The target was a STAS domain-containing protein from Streptomyces, possibly a single domain of the full protein. Its site combined a largely hydrophobic helical surface with charged side chains and neighbouring loops.

Target sequence: MTLRVGGEIDLDTAPVLEAEIYAWLRCPPVAVTVDLSSVTFIDCSGLNSLLRSHARAAREHTTVRIGPVSATMDRFLTLVCAMHPLPDDLFQNHGQPVPATAPALLALSIT

Starting nanobody: QVQLVESGGGLVQAGGSLRLSCAASGSSVRNLLVGWYRQAPGKQREVVATSLSGDFTDYADSVKGRFTISRDNDKNTVDLQMNNLKPEDTADYYCRAIWFGRHGGYSDYWGQGTQVTVSS

Predicted structure:
């Protein structure tokens, strides 16, 4: 399933995102792709929530992966990756951009 | 403007311990991506440990199991506990922080460093 996220992911909003992802990881767990193409801001609190969700999914024998990203998100991740390694399997996109025009099964806007 | 001040360096015998501290001002450490780096004489600066926050830390292979990076939000510090020190740990140690702006900008800050000397 694809969870669409828009707006800002920070200390105040990241718990809402994490709770929504965790709901899809319970009985039965579902593989989640997080579409970040509408994210306008993220900080370490937001990234830490995504990393916790990714680790939790592995324990539930499923996946949480980052799909499309906004330009803001791409710049943030590039800078973080230059300083702090991220798990190799965190990202769904393998270098071939695919237009993300299909409707999401579930959308979440975080402001 | 973020400012970083390192402390805790000194001379220690091999097998000993030191605790380095990076005091931040101008921003809460919870908003910063922080790392400890070191530079031995005649060598390139290398990463020692990084912290995104709480549970997400990373270490150079040469220090894993001996060094621990930690945060103290009350003191606004990021510390490096160094145990079982070896002569090859002798270097200048630097704190680095990245601050992320809401409009896509970022700022990269370095402290002035603290010297660690490990004698055999």
């Amino acid at each position: 399933m694809t969870l669409r996220v828009g707006g800002e992911i920070d200390l105040d909003t990241a718990p809402v995102l994490e709770a929504e992802i965790y709901a899809w990881l319970r009985c039965p767990p579902v593989a989640v792709t997080v579409d970040l193409s509408s994210v306008t801001f993220i900080d370490c609190s937001g990234l830490n929530s995504l990393l916790r969700s990714h680790a939790r999914a592995a324990r539930e024998h499923t996946t949480v992966r980052i799909g499309p990203v906004s330009a803001t998100m791409d710049r943030f991740l590039t800078l973080v990756c230059a300083m702090h390694p991220l798990p190799d399997d965190l990202f769904q996109n393998h270098g071939q951009p695919v237009p993300a025009t299909a409707p999401a099964l579930l959308a979440l806007s975080i402001t | 403007q973020v400012q970083l001040v390192e402390s805790g360096g000194g001379l220690v015998q091999a097998g000993g311990s030191l605790r380095l501290s990076c005091a931040a001002s101008g921003s809460s450490v919870r908003n910063l991506l922080v790392g400890w780096y070191r530079q031995a004489p005649g060598k390139q600066r290398e990463v020692v440990a990084t912290s995104l926050s709480g549970d997400f830390t990373d270490y150079a292979d040469s220090v894993k199991g001996r060094f621990t990076i930690s945060r103290d939000n009350d003191k606004n510090t990021v510390d490096l506990q160094m145990n079982n020190l070896k002569p090859e740990d002798t270097a200048d140690y630097y704190c680095r922080a990245i601050w992320f702006g809401r409009h896509g900008g970022y700022s990269d800050y370095w402290g002035q460093g603290t010297q660690v000397t490990v004698s055999s």

Numbering runs sequentially along each chain. No binder was made or assayed; all structures and outcomes were computed.

Initially, the nanobody's CDR1 touched target V80 and M83, CDR2 lay along the helix from L47 to R52, and CDR3 reached F76, L79 and the acidic E8 and D10. Each variant was built on the baseline, the best design so far.

With D55E, G101S and Y106E, the modelled interface improved. In CDR2, the longer E55 formed a salt bridge with target R52, where aspartate had made no steady contact. In CDR3, E106 kept tyrosine's contact with target L79 and paired with R75, which lost its hydrogen bond to the binder's G104 backbone. Position 101 still only grazed the target. The new charge pairs probably helped, and this variant became the baseline.

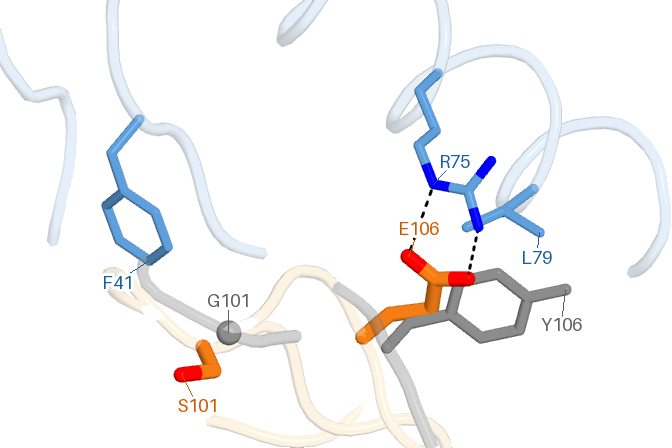
Y106E and G101S near target F41, R75 and L79, with old side chains gray, new ones orange and target residues blue. These views use one predicted model apiece and draw its polar contacts as dashes; the discussion ignores those that don't recur across predictions.

The CDR3 replacements I98L and R102K made predicted binding stronger. Leucine rested on target M83 as isoleucine had. Lysine preserved the salt bridges to target E8 and D10 and packed against both, while binder F100 gained contact with target D43 and V80. The fit seemed closer, and both replacements were kept.

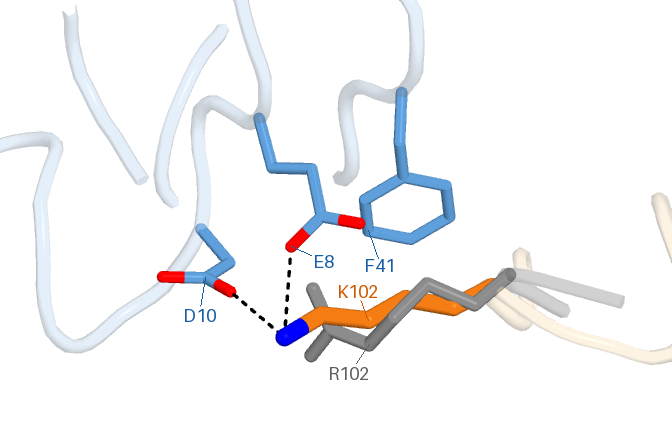
R102K beside target E8, D10 and F41.

A variant with F56L and F100W ranked far lower. In CDR2, L56 no longer reached target R52. Tryptophan gave up target D43, C44 and V80 for F41 and R75, suggesting that the larger ring could not sit where phenylalanine had.

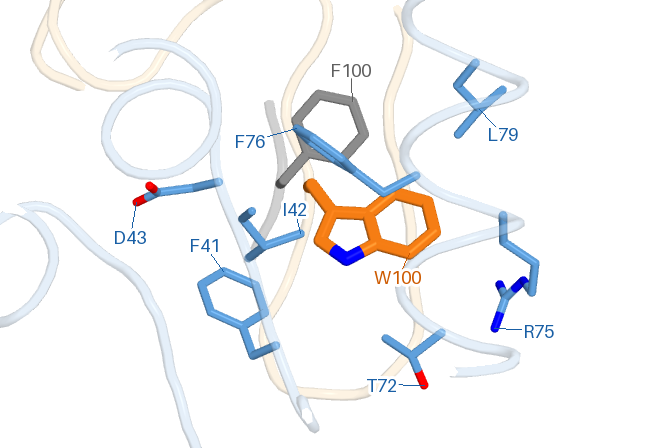
F100W among target F41, D43, R75, F76 and L79.

S53R, D58E and L98M together weakened predicted binding. In CDR2, R53 reached target C44 and S45, where serine had only brushed N48, and E58 added target H84 to its contact with P85. M98 touched target L79 as well as M83. These added contacts did not explain the decline.

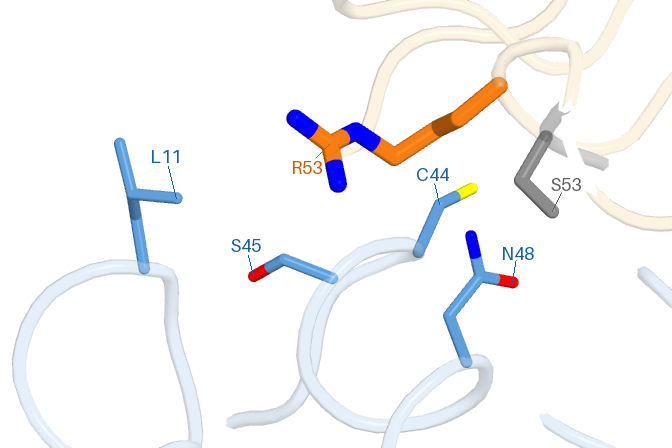
S53R near target C44, S45 and N48.

The modelled interface deteriorated with L32W, S53Q and F100M. Position 32 in CDR1 stayed peripheral, and Q53 hydrogen-bonded to target S45. The flexible M100 kept target F76 but left D43, C44, L79 and V80 for F41, T72 and M73, a move that may have outweighed the polar gain.

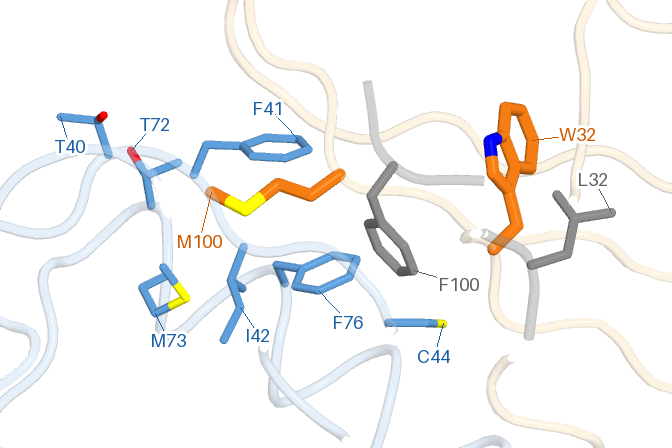
F100M and L32W with target F41, C44, T72, M73 and F76.

Combining R30P, R96S and E106Q left predicted binding much weaker. Position 30 in CDR1 hardly met the target either way. In CDR3, the short S96 largely lost arginine's packing on target M83, and neutral Q106 retained L79 without the salt bridge to R75. Either loss could have mattered.

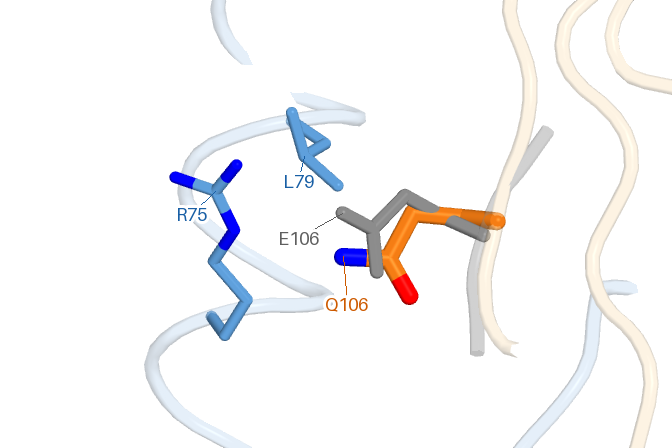
E106Q beside target R75 and L79.

E55A with K102L ranked far lower, and no reliable pose emerged. The replacements removed the charges that had paired with target R52 at one end of the site and E8 and D10 at the other, a plausible cause.

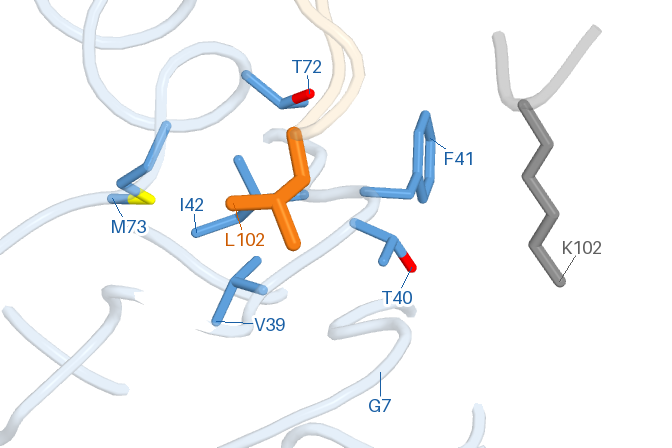
K102L near target T40, F41 and I42, with the variant laid onto the earlier design's pose.

For G54S and D58N, both in CDR2, predicted binding was stronger. Position 54 still made no steady contact, and asparagine lay against target P85 as aspartate had. Their contacts offered no explanation, although serine could have restrained the loop. This variant became the baseline.

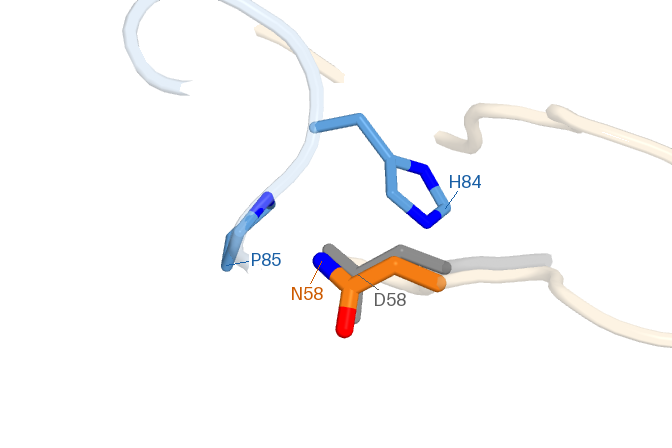
D58N beside target H84 and P85.

When F56L was paired with K102R, the modelled interface deteriorated sharply. Arginine maintained the salt bridges to target E8 and D10, but L56 held only L51, losing R52. Nearby, binder E55 lost its salt bridge to target R52, and binder S53 its hydrogen bond to target N48. The phenyl ring may have supported this whole stretch of CDR2.

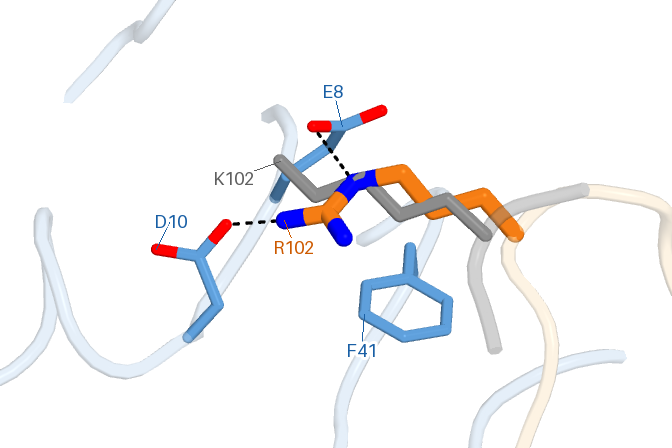
K102R with target E8, D10 and F41.

S101Y and E106D produced a far lower ranking. The pose shifted, and neither new residue touched the target steadily. Aspartate kept the charge but was perhaps too short to reach target R75 and L79; the bulky tyrosine could also have caused the shift.

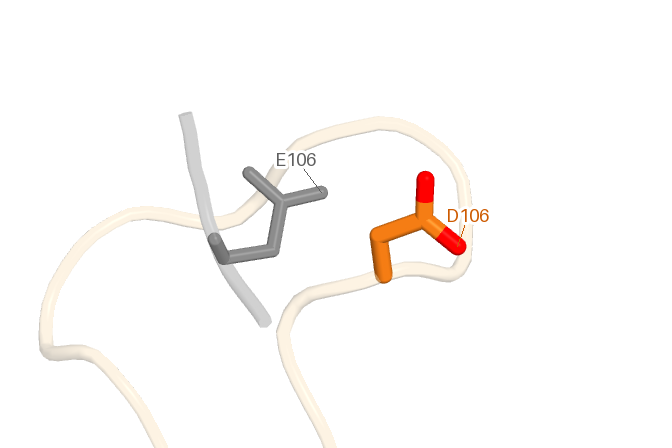
E106D, with the old binder laid onto the new pose and no target residue close enough to be drawn.

Predicted binding was much weaker with L33I, R96S and S101E. In CDR1, the β-branched I33 kept target V80 and M83 but exchanged H84 for C44. S96 again scarcely reached target M83, and E101 remained marginal. Binder L52 also lost target C44 and N48, suggesting disturbed packing in the middle of the site.

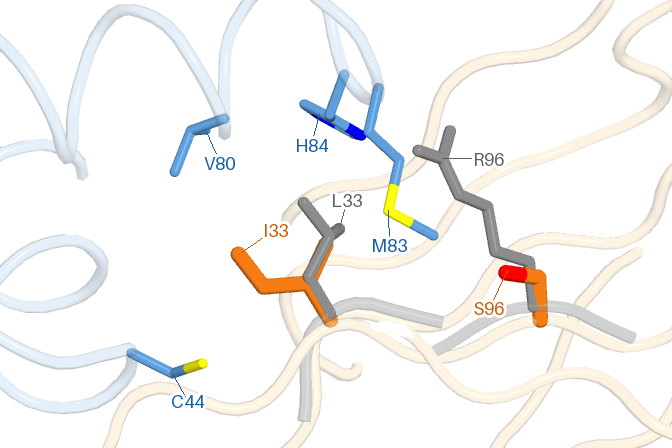
L33I and R96S near target C44, V80, M83 and H84.

The variant carrying E55L and F56Y ranked lower. Leucine made no steady contact, forfeiting the salt bridge to target R52. Tyrosine packed on target L51 and hydrogen-bonded to its backbone, but also left R52. The new bond apparently did not compensate.

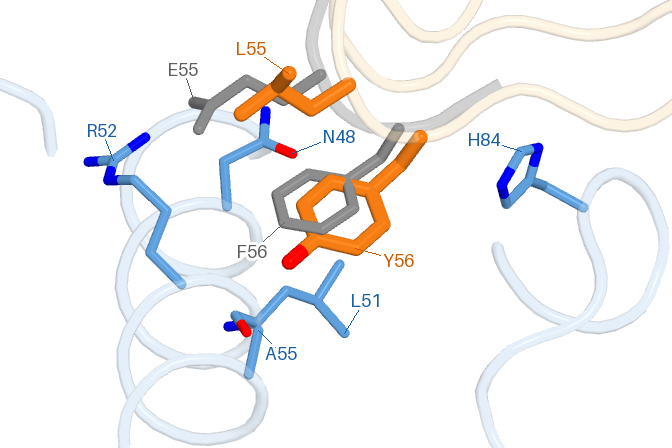
F56Y and E55L near target N48, L51 and R52.

With F56L and E106S, the modelled interface deteriorated greatly. L56 again lost target R52, and the neighbouring polar contacts to R52 and N48 went too. The small, neutral S106 lost the salt bridge to target R75 and only skimmed L79. Leaving both arginines unpaired was probably costly.

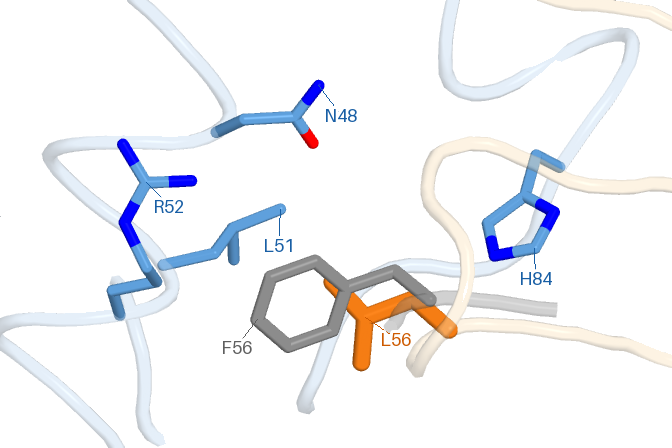
F56L beside target N48, L51 and R52.

L33N and S101N ranked far lower, with no dependable pose. Binder L33 had lain against target V80, M83 and H84, whereas S101 had scarcely touched F41. A polar amide on that largely hydrophobic patch was the likelier cause.

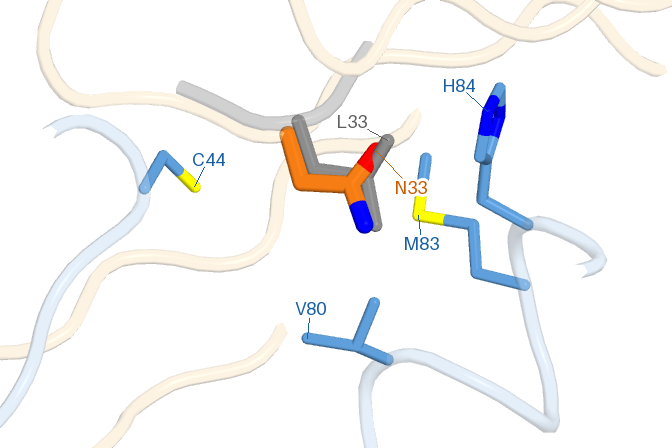
L33N with target C44, V80, M83 and H84.

L32I with K102R gave weaker predicted binding. Position 32 still merely brushed target C44. Arginine retained the salt bridges to target E8 and D10 but lost lysine's packing on D10. This hinted, without isolating the effect, that lysine's smaller head group fitted better.

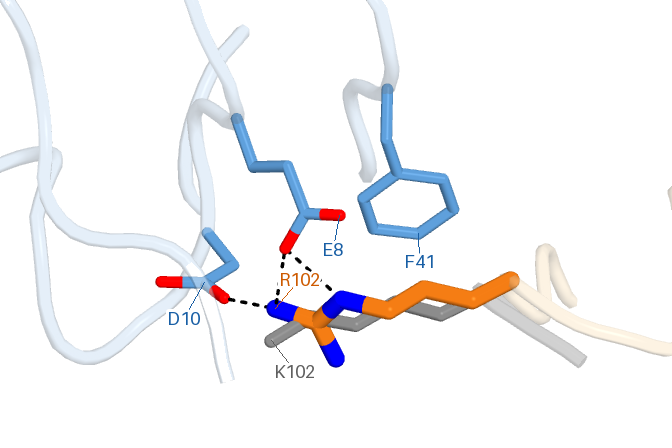
K102R against target E8, D10 and F41.

Under L33I, R96M and F100L, the ranking fell steeply and the pose could not be placed with confidence. All three original side chains had packed on the target helix bearing L79, V80 and M83, so reshaping them together may have spoiled the hydrophobic fit.

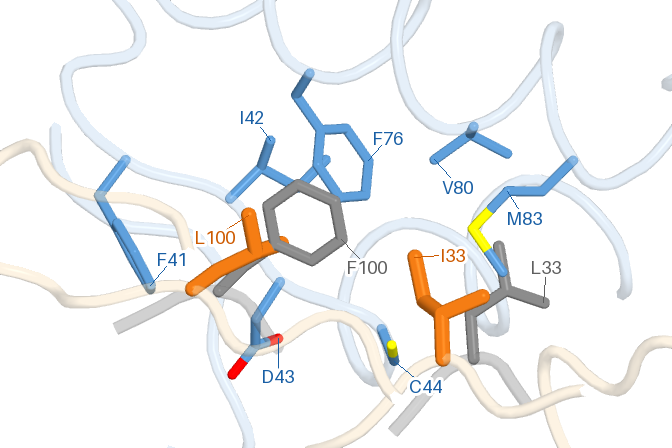
F100L and L33I near target C44, F76, V80 and M83.

F100L together with K102W made predicted binding far weaker. Of phenylalanine's partners, the smaller leucine kept only target F76. Tryptophan lay on target F41 but had no charge to offer E8 and D10, and binder E106 lost its salt bridge to target R75. CDR3 appeared to have lost both packing and electrostatic support.

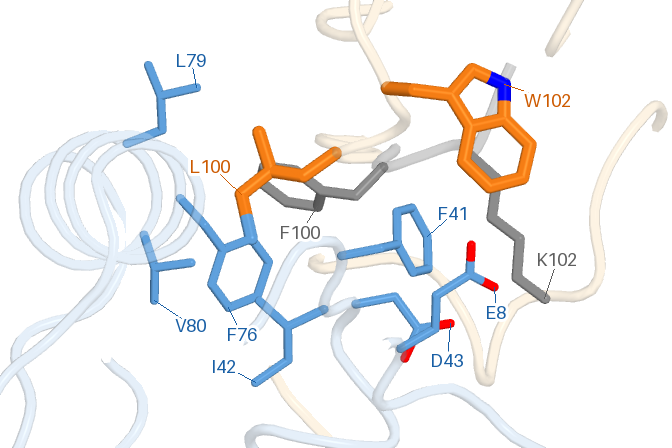
F100L and K102W among target E8, F41, F76, L79 and V80.

The modelled interface deteriorated with V34L and E106Y. Position 34 in CDR1 stayed at the fringe of target M83. The restored tyrosine packed on target L79 but could not form the salt bridge to R75, consistent with a preference for glutamate here.

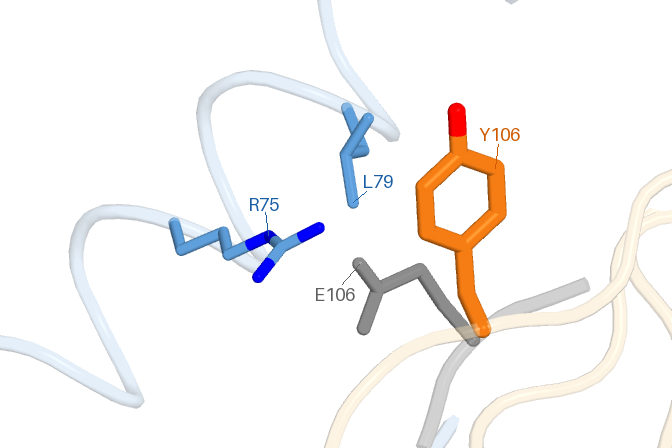
E106Y beside target R75 and L79.

The best design overall carried G54S, D55E, D58N, I98L, G101S, R102K and Y106E. It ranked far higher than the start, and its interface was predicted with confidence.

Final nanobody: QVQLVESGGGLVQAGGSLRLSCAASGSSVRNLLVGWYRQAPGKQREVVATSLSSEFTNYADSVKGRFTISRDNDKNTVDLQMNNLKPEDTADYYCRALWFSKHGGESDYWGQGTQVTVSS

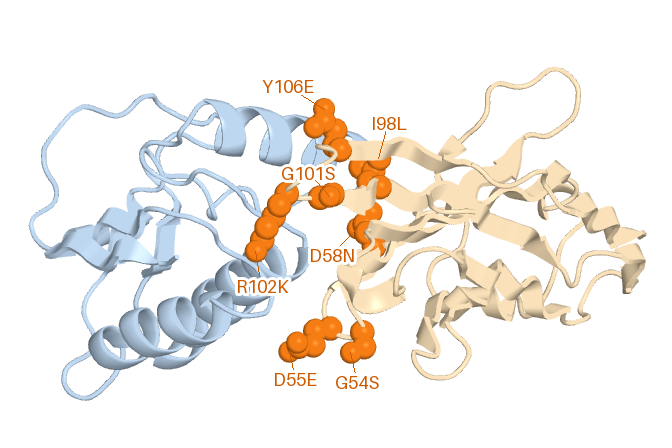
The final complex, with the target pale blue, the binder pale orange and side chains that differ from the start as orange spheres.

The predictions favored a hydrophobic centre bordered by complementary charges, though replacements always came in groups and individual roles remained inferences. At the centre, the binder did best with phenylalanine at 100 against target F76, L79 and V80, and with L33, R96 and L98 around target M83. In CDR2, phenylalanine at 56 covered target L51 and R52, while binder T50 and L52 met target H84 and binder S53 hydrogen-bonded to target N48. At the border, the preferred charges were glutamate at 55 for target R52, glutamate at 106 for target R75, and lysine at 102 for target E8 and D10.

The predictions argued against neutralizing those charges, shortening the side chains at 96 or 106, exchanging either phenylalanine even for a similar residue, and placing a polar or β-branched residue at 33. Additional contacts were, by themselves, no assurance of stronger predicted binding.